Biochemist: The target is a DUF2442 domain-containing protein from unclassified Spirochaetota, or possibly one domain of it. The site spans helices, strands and loops, mixing acidic and hydrophobic side chains. The binder is an antibody Fv.

Target sequence: MLKIKDIKWVNGYKIKVLFDGNNEKICDLSDFLEKGDFVELKDISLFKQFRNTGLSIEWPNELDLSSDTLFYIGN

Starting Fv: VH: EVQLQQSGPELVKPGASVKMSCKASGYTFTDYSMNWVKQSHGKSLEWIGRIVPKLDKAFYNQKFKGKATLTVDKSSRTAHMELRSLTSADSALYFCVRRFRSSTSGFRYWGQGTTVTVSS VL: DILLTQSPAILSVSPGERVSFSCRASQSVVIDLHWYQQRTNGSPRLVIKYASTLESGIPSRFSGSGSGTDFTLSINSVESEDIADYYCQQSLISPYTFGGGTKLEIK

A model of the two together, with the target as the first chain:
């Protein structure tokens, strides 16, 4: 799995993900926020409370997306 | 070593409720959600939901809303699941499970299971 | 809900043969697909995580492949201890769902 160096909020439901090797992608998570428990993250204050686990992004409600998923989305 | 020790088997009457426990050890209890999985006779596996100890908040498979209630007791490092209004369809093996957050979202740690038998 | 369809329902093979288990998702789960082994009277045991990553402590004869909607678990030389039910499970979108399972038998 790809390592994640940094994750920064951009605006709305977009994040900027810096992968190992200085590869950087913008991920629009809007589509995920219509699905399953991800709908909870439509609350933008909760959405912005994400953490970088090194191999995933994780929110306080313990939803997560893997680094490989973020890389796929950022394409 | 992470361990999940579940309470013993339950024989209950239709219409009753049952509450089972899952005692966790070997990790910081509040750092991970506890998930519950039903295994019906004939091998079918269904995710019931999860509870996040830090938030004291549960997330349910819609199928199990109104049937299952998930709670935690942080001081005893124990998760509980209560099933209400029991019918024969609730007879199953119930697991508490925890995923390994750092490198997987699969369920690495499984309790031994609690058998619920609903009989008249 | 994301439906996972496993086939075949039963695999019957001789010791030492290669065997493959199929899991198909009704929509893409990217790589968020995991494989479990469950022996008679046992709890499920994670064998492959994220489609292809071998879980610690699992023999190297187990491997996983696929992404998106089509996934395969393989055992390159089946041993008697591999007799079990095998399940796939997706973790991308709740409710998290399991396949119906494939039973591995040794003839």
């Amino acid at each position: 799995m790809l390592k994640i160096k940094d994750i920064k909020w951009v605006n709305g439901y977009k994040i900027k993900v810096l992968f190992d090797g200085n590869n950087e992608k913008i991920c629009d998570l809007s589509d995920f926020l219509e699905k399953g428990d991800f709908v909870e993250l439509k609350d933008i204050s909760l959405f912005k409370q994400f953490r970088n686990t090194g191999l995933s992004i994780e929110w306080p409600n313990e939803l997560d997306l893997s680094s490989d998923t973020l890389f796929y989305i950022g394409n | 070593e992470v361990q999940l020790q579940q309470s013993g088997p339950e024989l209950v009457k239709p219409g009753a409720s049952v509450k089972m426990s899952c005692k966790a050890s070997g990790y910081t209890f509040t750092d991970y959600s506890m998930n519950w999985v039903k295994q019906s006779h004939g091998k079918s596996l269904e995710w019931i939901g999860r509870i996040v100890p830090k938030l004291d908040k549960a997330f349910y498979n819609q199928k199990f809303k109104g049937k299952a209630t998930l709670t935690v007791d942080k001081s005893s490092r124990t998760a509980h699941m209560e099933l209400r209004s029991l019918t024969s369809a609730d007879s199953a093996l119930y697991f508490c499970v925890r995923r390994f957050r750092s490198s997987t979202s699969g369920f690495r740690y499984w309790g031994q299971g609690t058998t619920v038998t609903v009989s008249s | 809900d994301i439906l996972l369809t496993q086939s075949p329902a039963i695999l019957s093979v001789s010791p030492g043969e290669r065997v493959s288990f199929s899991c198909r998702a009704s929509q893409s789960v990217v790589i968020d697909l995991h494989w479990y082994q469950q022996r008679t009277n046992g709890s499920p045991r994670l064998v492959i995580k994220y489609a292809s990553t071998l879980e610690s402590g699992i023999p190297s004869r187990f491997s996983g492949s696929g992404s998106g909607t089509d996934f395969t678990l393989s055992i390159n030389s089946v041993e008697s201890e591999d007799i079990a039910d095998y399940y796939c499970q997706q973790s991308l979108i709740s409710p998290y769902t399991f396949g119906g399972g494939t039973k591995l038998e040794i003839k």

How do they fit together?

Structural biologist: All structures and binding effects here are computed, not measured. H: and L: mark the binder's heavy and light chains, each numbered sequentially, and target residues have no prefix.

H:R50, H:K57 and H:R99 form salt bridges with D37, E40 and D64, respectively. H:S33 hydrogen-bonds to E62, and L:S94 to D37. L:L92 and L:I93 rest against F32, and L:V30 against Y72.

Biochemist: What happens to binding in the H:L55->Q variant?

Structural biologist: It likely goes down. In CDR-H2, leucine only grazes P60 and N61. Glutamine adds a hydrogen bond to the P60 backbone, but L:I93 loses its packing against F32. The polar contact apparently does not repay the disturbance, and the starting design remains the incumbent.

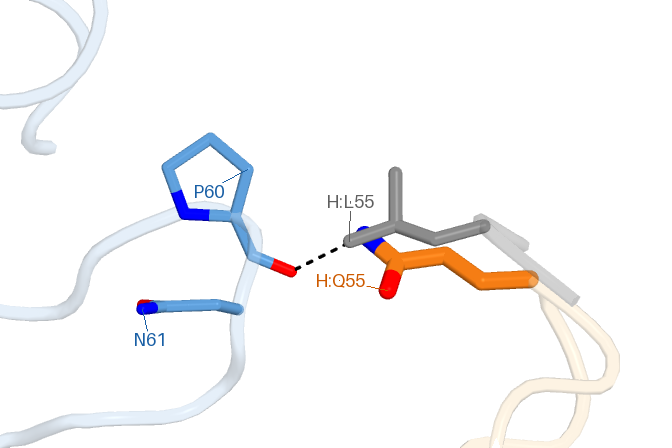
H:L55->Q beside P60 and N61, with the old side chain gray, the new one orange and target residues blue. In every panel, a dashed line is a polar contact in that particular model; the discussion ignores those that don't recur across predictions.

Biochemist: Up, down, or flat: binding after L:L92->F?

Structural biologist: Sharply down, in the prediction. At this CDR-L3 position, phenylalanine keeps leucine's contact with F32 and also reaches T69, while L:S94 gains packing against D37. However, L:I93 loses F38 and H:V52 loses E62, suggesting that the ring shifts the wider interface.

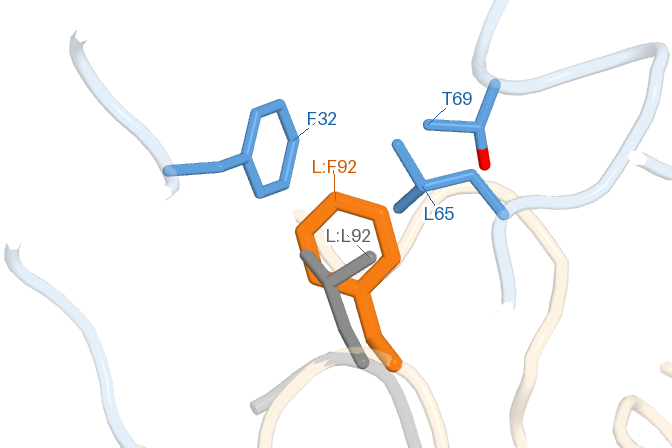
L:L92->F with F32, L65 and T69.

Biochemist: Is H:L55->T harmful or helpful to the complex?

Structural biologist: It is predicted to be very harmful. Threonine gives up the light touch on P60 and N61. L:I93 also leaves F32, and L:S94 loses its bond to the D37 backbone. A shorter, beta-branched side chain may seat the loop less well.

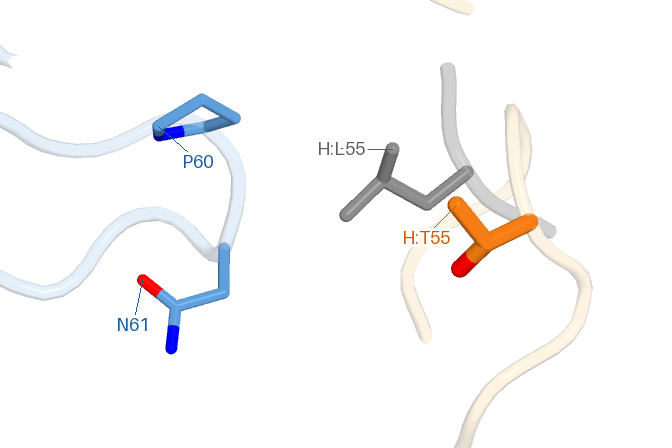
H:L55->T near P60 and N61.

Biochemist: Is binding diminished in the H:L55->G/L:Y96->F variant?

Structural biologist: Yes, predicted binding is greatly diminished. Glycine makes no lasting target contact, and neither does either ring at L:96 in CDR-L3. H:R101 gains packing against the target's L55, and L:V30 against F32, but the same L:I93 and L:S94 contacts disappear as with threonine. That points toward the missing leucine, although the substitutions are not separated.

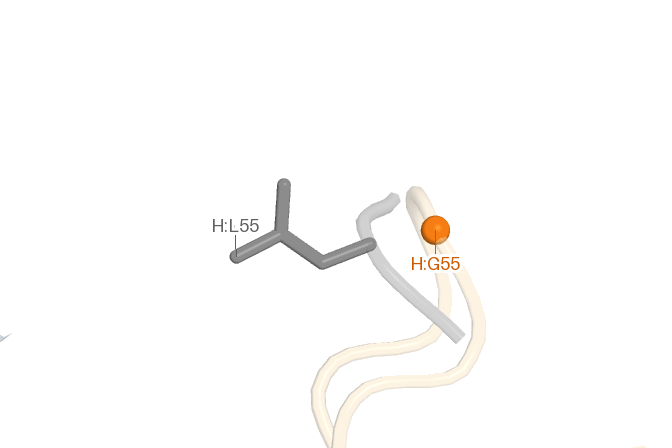
H:L55->G, with the old binder laid onto the new pose and no target residue close enough to draw.

Biochemist: I'm deciding whether to order H:L55->Q/L:S94->L. Does it bind better or worse than the incumbent?

Structural biologist: Much worse, by prediction, with no reliable pose to inspect. Leucine lacks the hydroxyl that L:S94 offers D37 from CDR-L3, which may compound the cost of the glutamine.

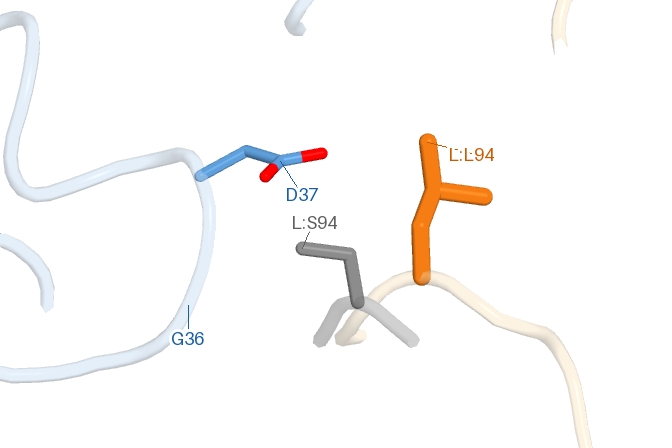
L:S94->L with G36 and D37.

Biochemist: What happens to binding with H:S33->R/H:S102->G?

Structural biologist: It likely goes down. In CDR-H1, arginine replaces serine's hydrogen bonds to E62 with salt bridges to E62 and D64. H:102, in CDR-H3, has no steady contact before or after. Meanwhile, L:I93 loses F32 and L:S94 loses the D37 backbone, so complementary charge may come at the expense of fit.

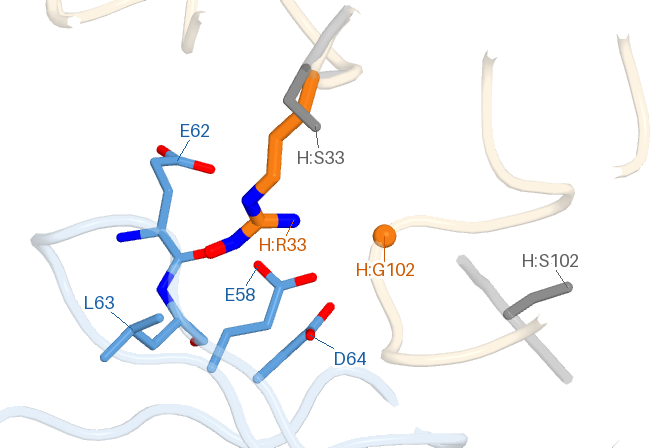
H:S33->R/H:S102->G with E58, E62, L63 and D64, the old binder laid onto the new pose.

Biochemist: Up, down, or flat after H:F59->G?

Structural biologist: Predicted binding is about flat, so the incumbent stays. The CDR-H2 ring lies against D37 and N61, whereas glycine only brushes D37. Elsewhere, L:V30 gains contact with T69. Either the ring contributes little on this polar surface or its loss is offset.

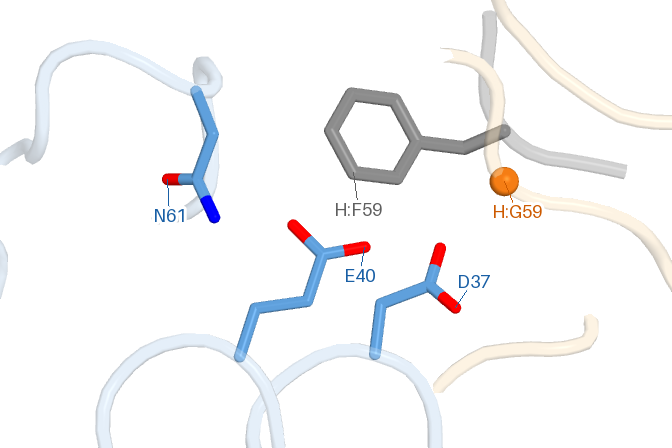
H:F59->G with D37, E40 and N61.

Biochemist: Is H:S102->G alone harmful or helpful?

Structural biologist: Helpful, in the model, and it becomes the incumbent. Serine has no steady contact, and glycine only skims E58, E62 and D64. But H:S103 now forms a backbone-to-backbone hydrogen bond with E62 and packs against L63, while H:T104 hydrogen-bonds to D64. I infer that replacing serine lets CDR-H3 settle along this target strand. It also implicates H:S33->R in the earlier pair's decline.

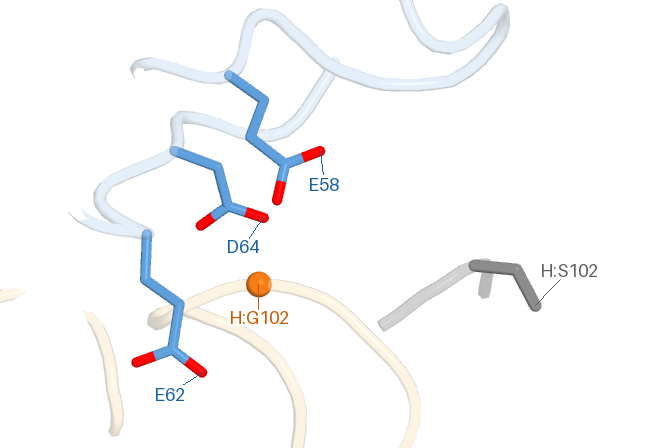
H:S102->G with E58, E62 and D64, the old binder laid onto the new pose.

Biochemist: Is binding diminished by L:S94->P?

Structural biologist: Yes, it is expected to fall. Proline lies against G36, D37 and F38 but gives up serine's hydrogen bonds to the D37 side chain and backbone. It has neither a hydroxyl nor a backbone NH to donate, and packing seems a poor replacement.

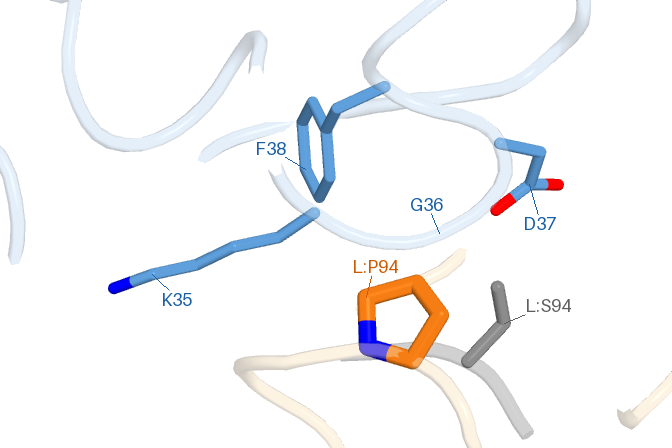
L:S94->P with K35, G36, D37 and F38.

Biochemist: If I order H:R50->N/H:S103->Y, should I expect better or worse binding?

Structural biologist: Expect far worse, and no dependable pose emerges. In the incumbent, H:R50 of CDR-H2 forms salt bridges with D37 and E62 and bonds to the N61 backbone, while H:S103 fits along E62, L63 and D64. Asparagine removes the charge and tyrosine may crowd the strand. Either could be responsible.

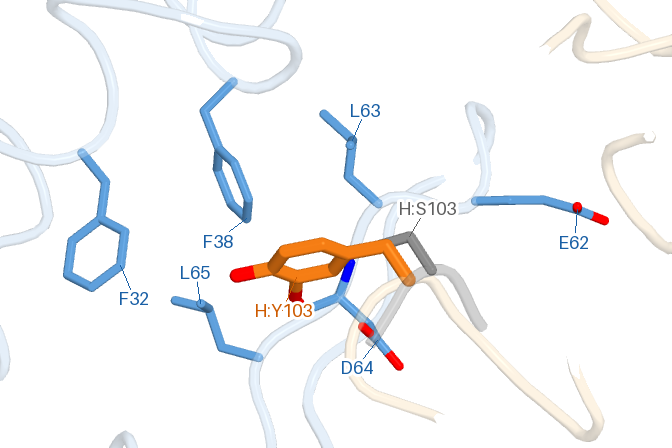
H:S103->Y with F32, F38 and E62 through L65.

Biochemist: What happens to binding in the L:L92->Y variant?

Structural biologist: It likely goes down. Tyrosine contacts F32 just as leucine does, so the contacts do not explain the drop. Together with phenylalanine, it suggests that an aromatic ring suits this position less well than leucine.

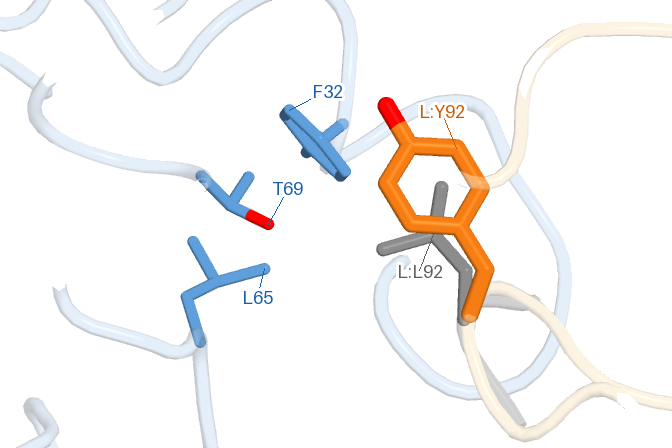
L:L92->Y with F32, L65 and T69.

Biochemist: Up, down, or flat after H:R50->N/H:G102->Y?

Structural biologist: Steeply down, in the prediction, and the pose is too uncertain to read. Asparagine cannot keep arginine's salt bridges, and tyrosine adds bulk where glycine skims E58, E62 and D64. H:R50->N is common to this and the earlier tyrosine pair, making it a suspect without isolating it.

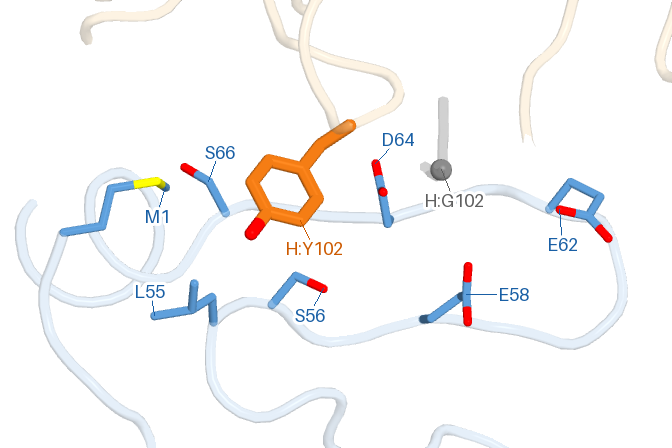
H:G102->Y with target residues including E58, E62 and D64.

Biochemist: Is L:Y96->W harmful or helpful?

Structural biologist: Harmful, according to the model. Tyrosine grazes L63, and tryptophan grazes D37 instead. Such faint contacts explain little, though the larger ring may be harder to accommodate.

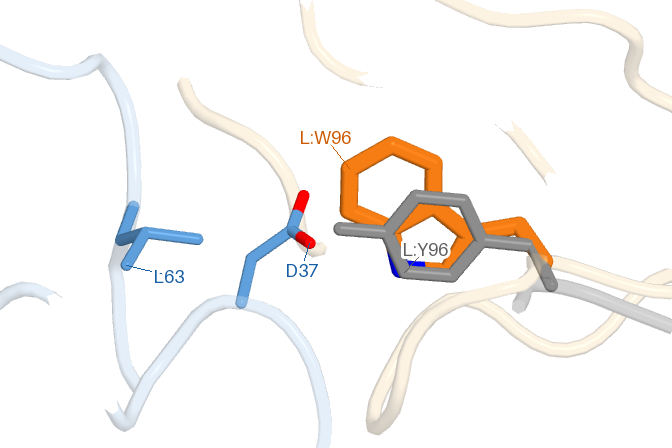
L:Y96->W with D37 and L63.

Biochemist: Is binding diminished in H:K54->R/L:I31->K?

Structural biologist: No, predicted binding is enhanced, and both substitutions join the incumbent. Neither residue at H:54 in CDR-H2 holds the target steadily. In CDR-L1, isoleucine packs against D68, while lysine touches it only lightly. Elsewhere, H:R99 gains a salt bridge to D64, L:V30 meets D68 and L:Y50 hydrogen-bonds to S66, although H:S103 loses much of its hold on the strand. Positive charge near D68 plausibly helps, but neither substitution can take the credit alone.

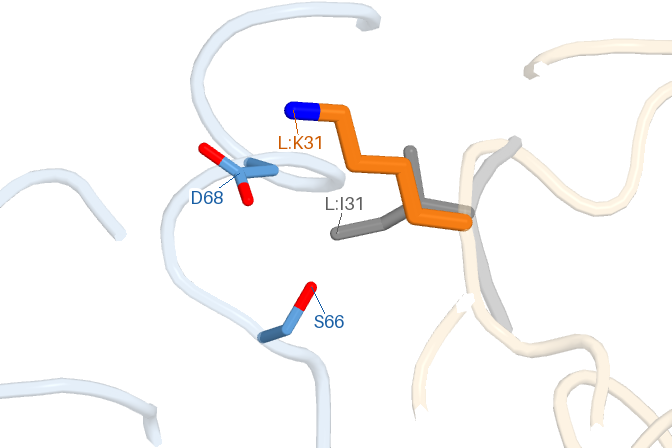
L:I31->K with S66 and D68.

Biochemist: I'm considering ordering H:R50->K. Better or worse than the incumbent?

Structural biologist: Worse; computed binding drops. Lysine keeps the hydrogen bond to the N61 backbone but loses the D37 salt bridge. New packing of H:F59 against N61 and L:S94 against D37 does not make up for it. Arginine's reach and broad guanidinium group seem to matter beyond charge alone.

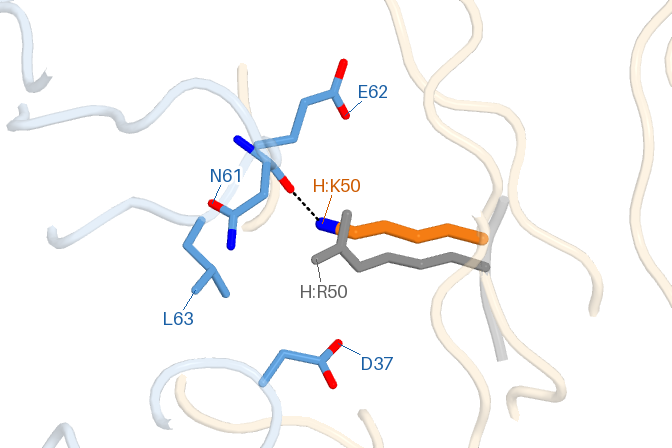
H:R50->K with D37, N61, E62 and L63.

Biochemist: What happens to binding with H:G102->D?

Structural biologist: It likely stays put, and the incumbent keeps glycine. Where glycine just brushes D64, aspartate places a like charge nearby at no evident cost. The contacts do not explain that tolerance, but glycine is apparently not essential in this background.

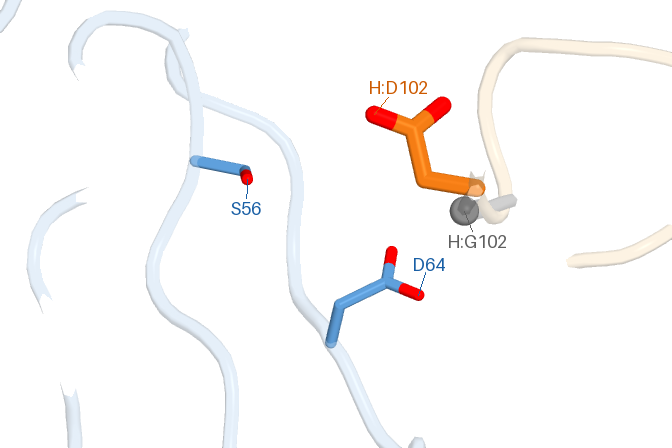
H:G102->D with S56 and D64.

Biochemist: Up, down, or flat after H:L55->M/L:S94->Y?

Structural biologist: Far down, in the model, with no trustworthy pose. In the incumbent, H:L55 rests against N61, and L:S94 hydrogen-bonds to the D37 side chain and backbone. Methionine stays hydrophobic but changes shape, and tyrosine is probably too long to put its hydroxyl where serine does. The two effects cannot be separated.

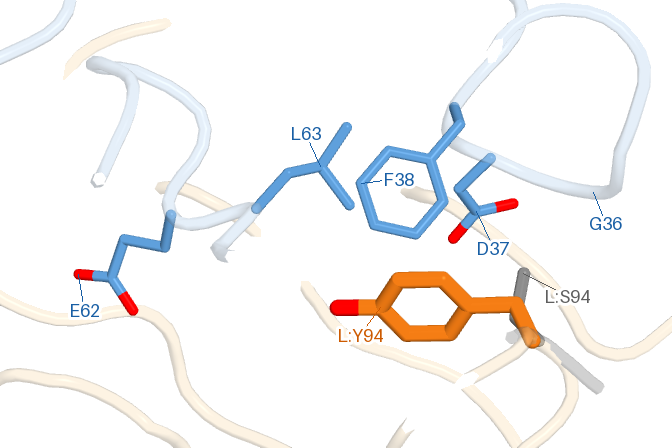
L:S94->Y with G36, D37, F38, E62 and L63.

Biochemist: Is H:T104->S/L:D32->T harmful or helpful?

Structural biologist: Helpful, by prediction, and both are carried forward. In CDR-H3, threonine rests against M1, whereas serine packs against D64 and hydrogen-bonds to it through both backbone and side chain. In CDR-L1, aspartate only grazes S66 and T69, whereas threonine hydrogen-bonds to T69. H:S103 regains its hold on the strand, while the recently gained H:R99, L:V30 and L:Y50 interactions disappear. A smaller loop residue and less negative charge facing an acidic target could both help, but their shares are unknown.

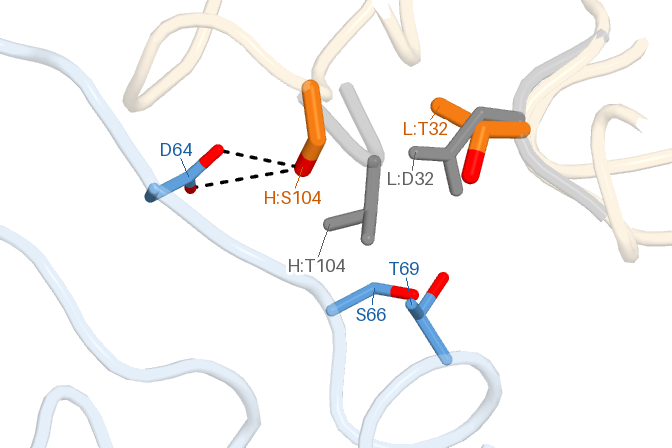
H:T104->S/L:D32->T with D64, S66 and T69, the old binder laid onto the new pose.

Biochemist: Which design is best overall?

Structural biologist: That last variant, which differs from the start by H:K54->R/H:S102->G/H:T104->S/L:I31->K/L:D32->T. It is predicted to bind far better than the starting design, with a confidently modelled interface.

Final Fv: VH: EVQLQQSGPELVKPGASVKMSCKASGYTFTDYSMNWVKQSHGKSLEWIGRIVPRLDKAFYNQKFKGKATLTVDKSSRTAHMELRSLTSADSALYFCVRRFRGSSSGFRYWGQGTTVTVSS VL: DILLTQSPAILSVSPGERVSFSCRASQSVVKTLHWYQQRTNGSPRLVIKYASTLESGIPSRFSGSGSGTDFTLSINSVESEDIADYYCQQSLISPYTFGGGTKLEIK

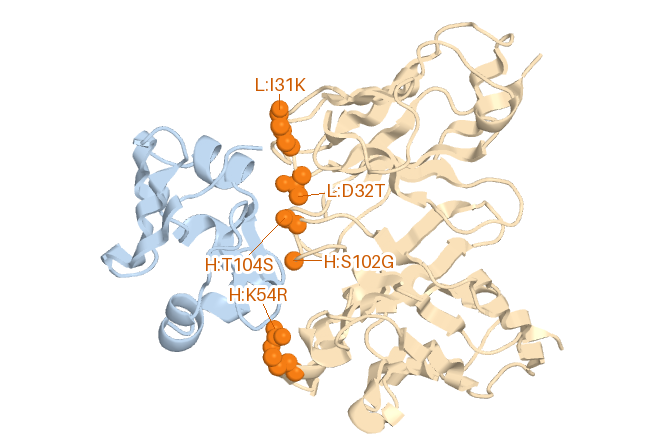
The whole final complex, with the target pale blue, the binder pale orange and the side chains that differ from the start as orange spheres.

Biochemist: So what does this target want from a binder?

Structural biologist: The predictions favor small CDR-H3 residues lying along the strand from E62 to D64, with glycine at H:102 and hydrogen-bonding serines at H:103 and H:104. They favor arginine at H:50 to pair with D37 and E62, supported by serines at L:94 and H:33. Aliphatic side chains supply packing, with L:L92 and L:I93 against F32 and H:L55 beside N61. Lysine at L:31 near D68 and threonine at L:32 near T69 also look suitable, though each, like H:S104, is only seen as part of a pair.

They disfavor aromatic rings at L:92, tryptophan at L:96, polar replacements for H:L55, and giving up the L:S94 hydrogen bonds. Tyrosine at H:102 or H:103 is suspect too. Even on this acidic site, positive charge seems to help only where it fits, since arginine at H:33 and lysine at H:50 both come with weaker predicted binding.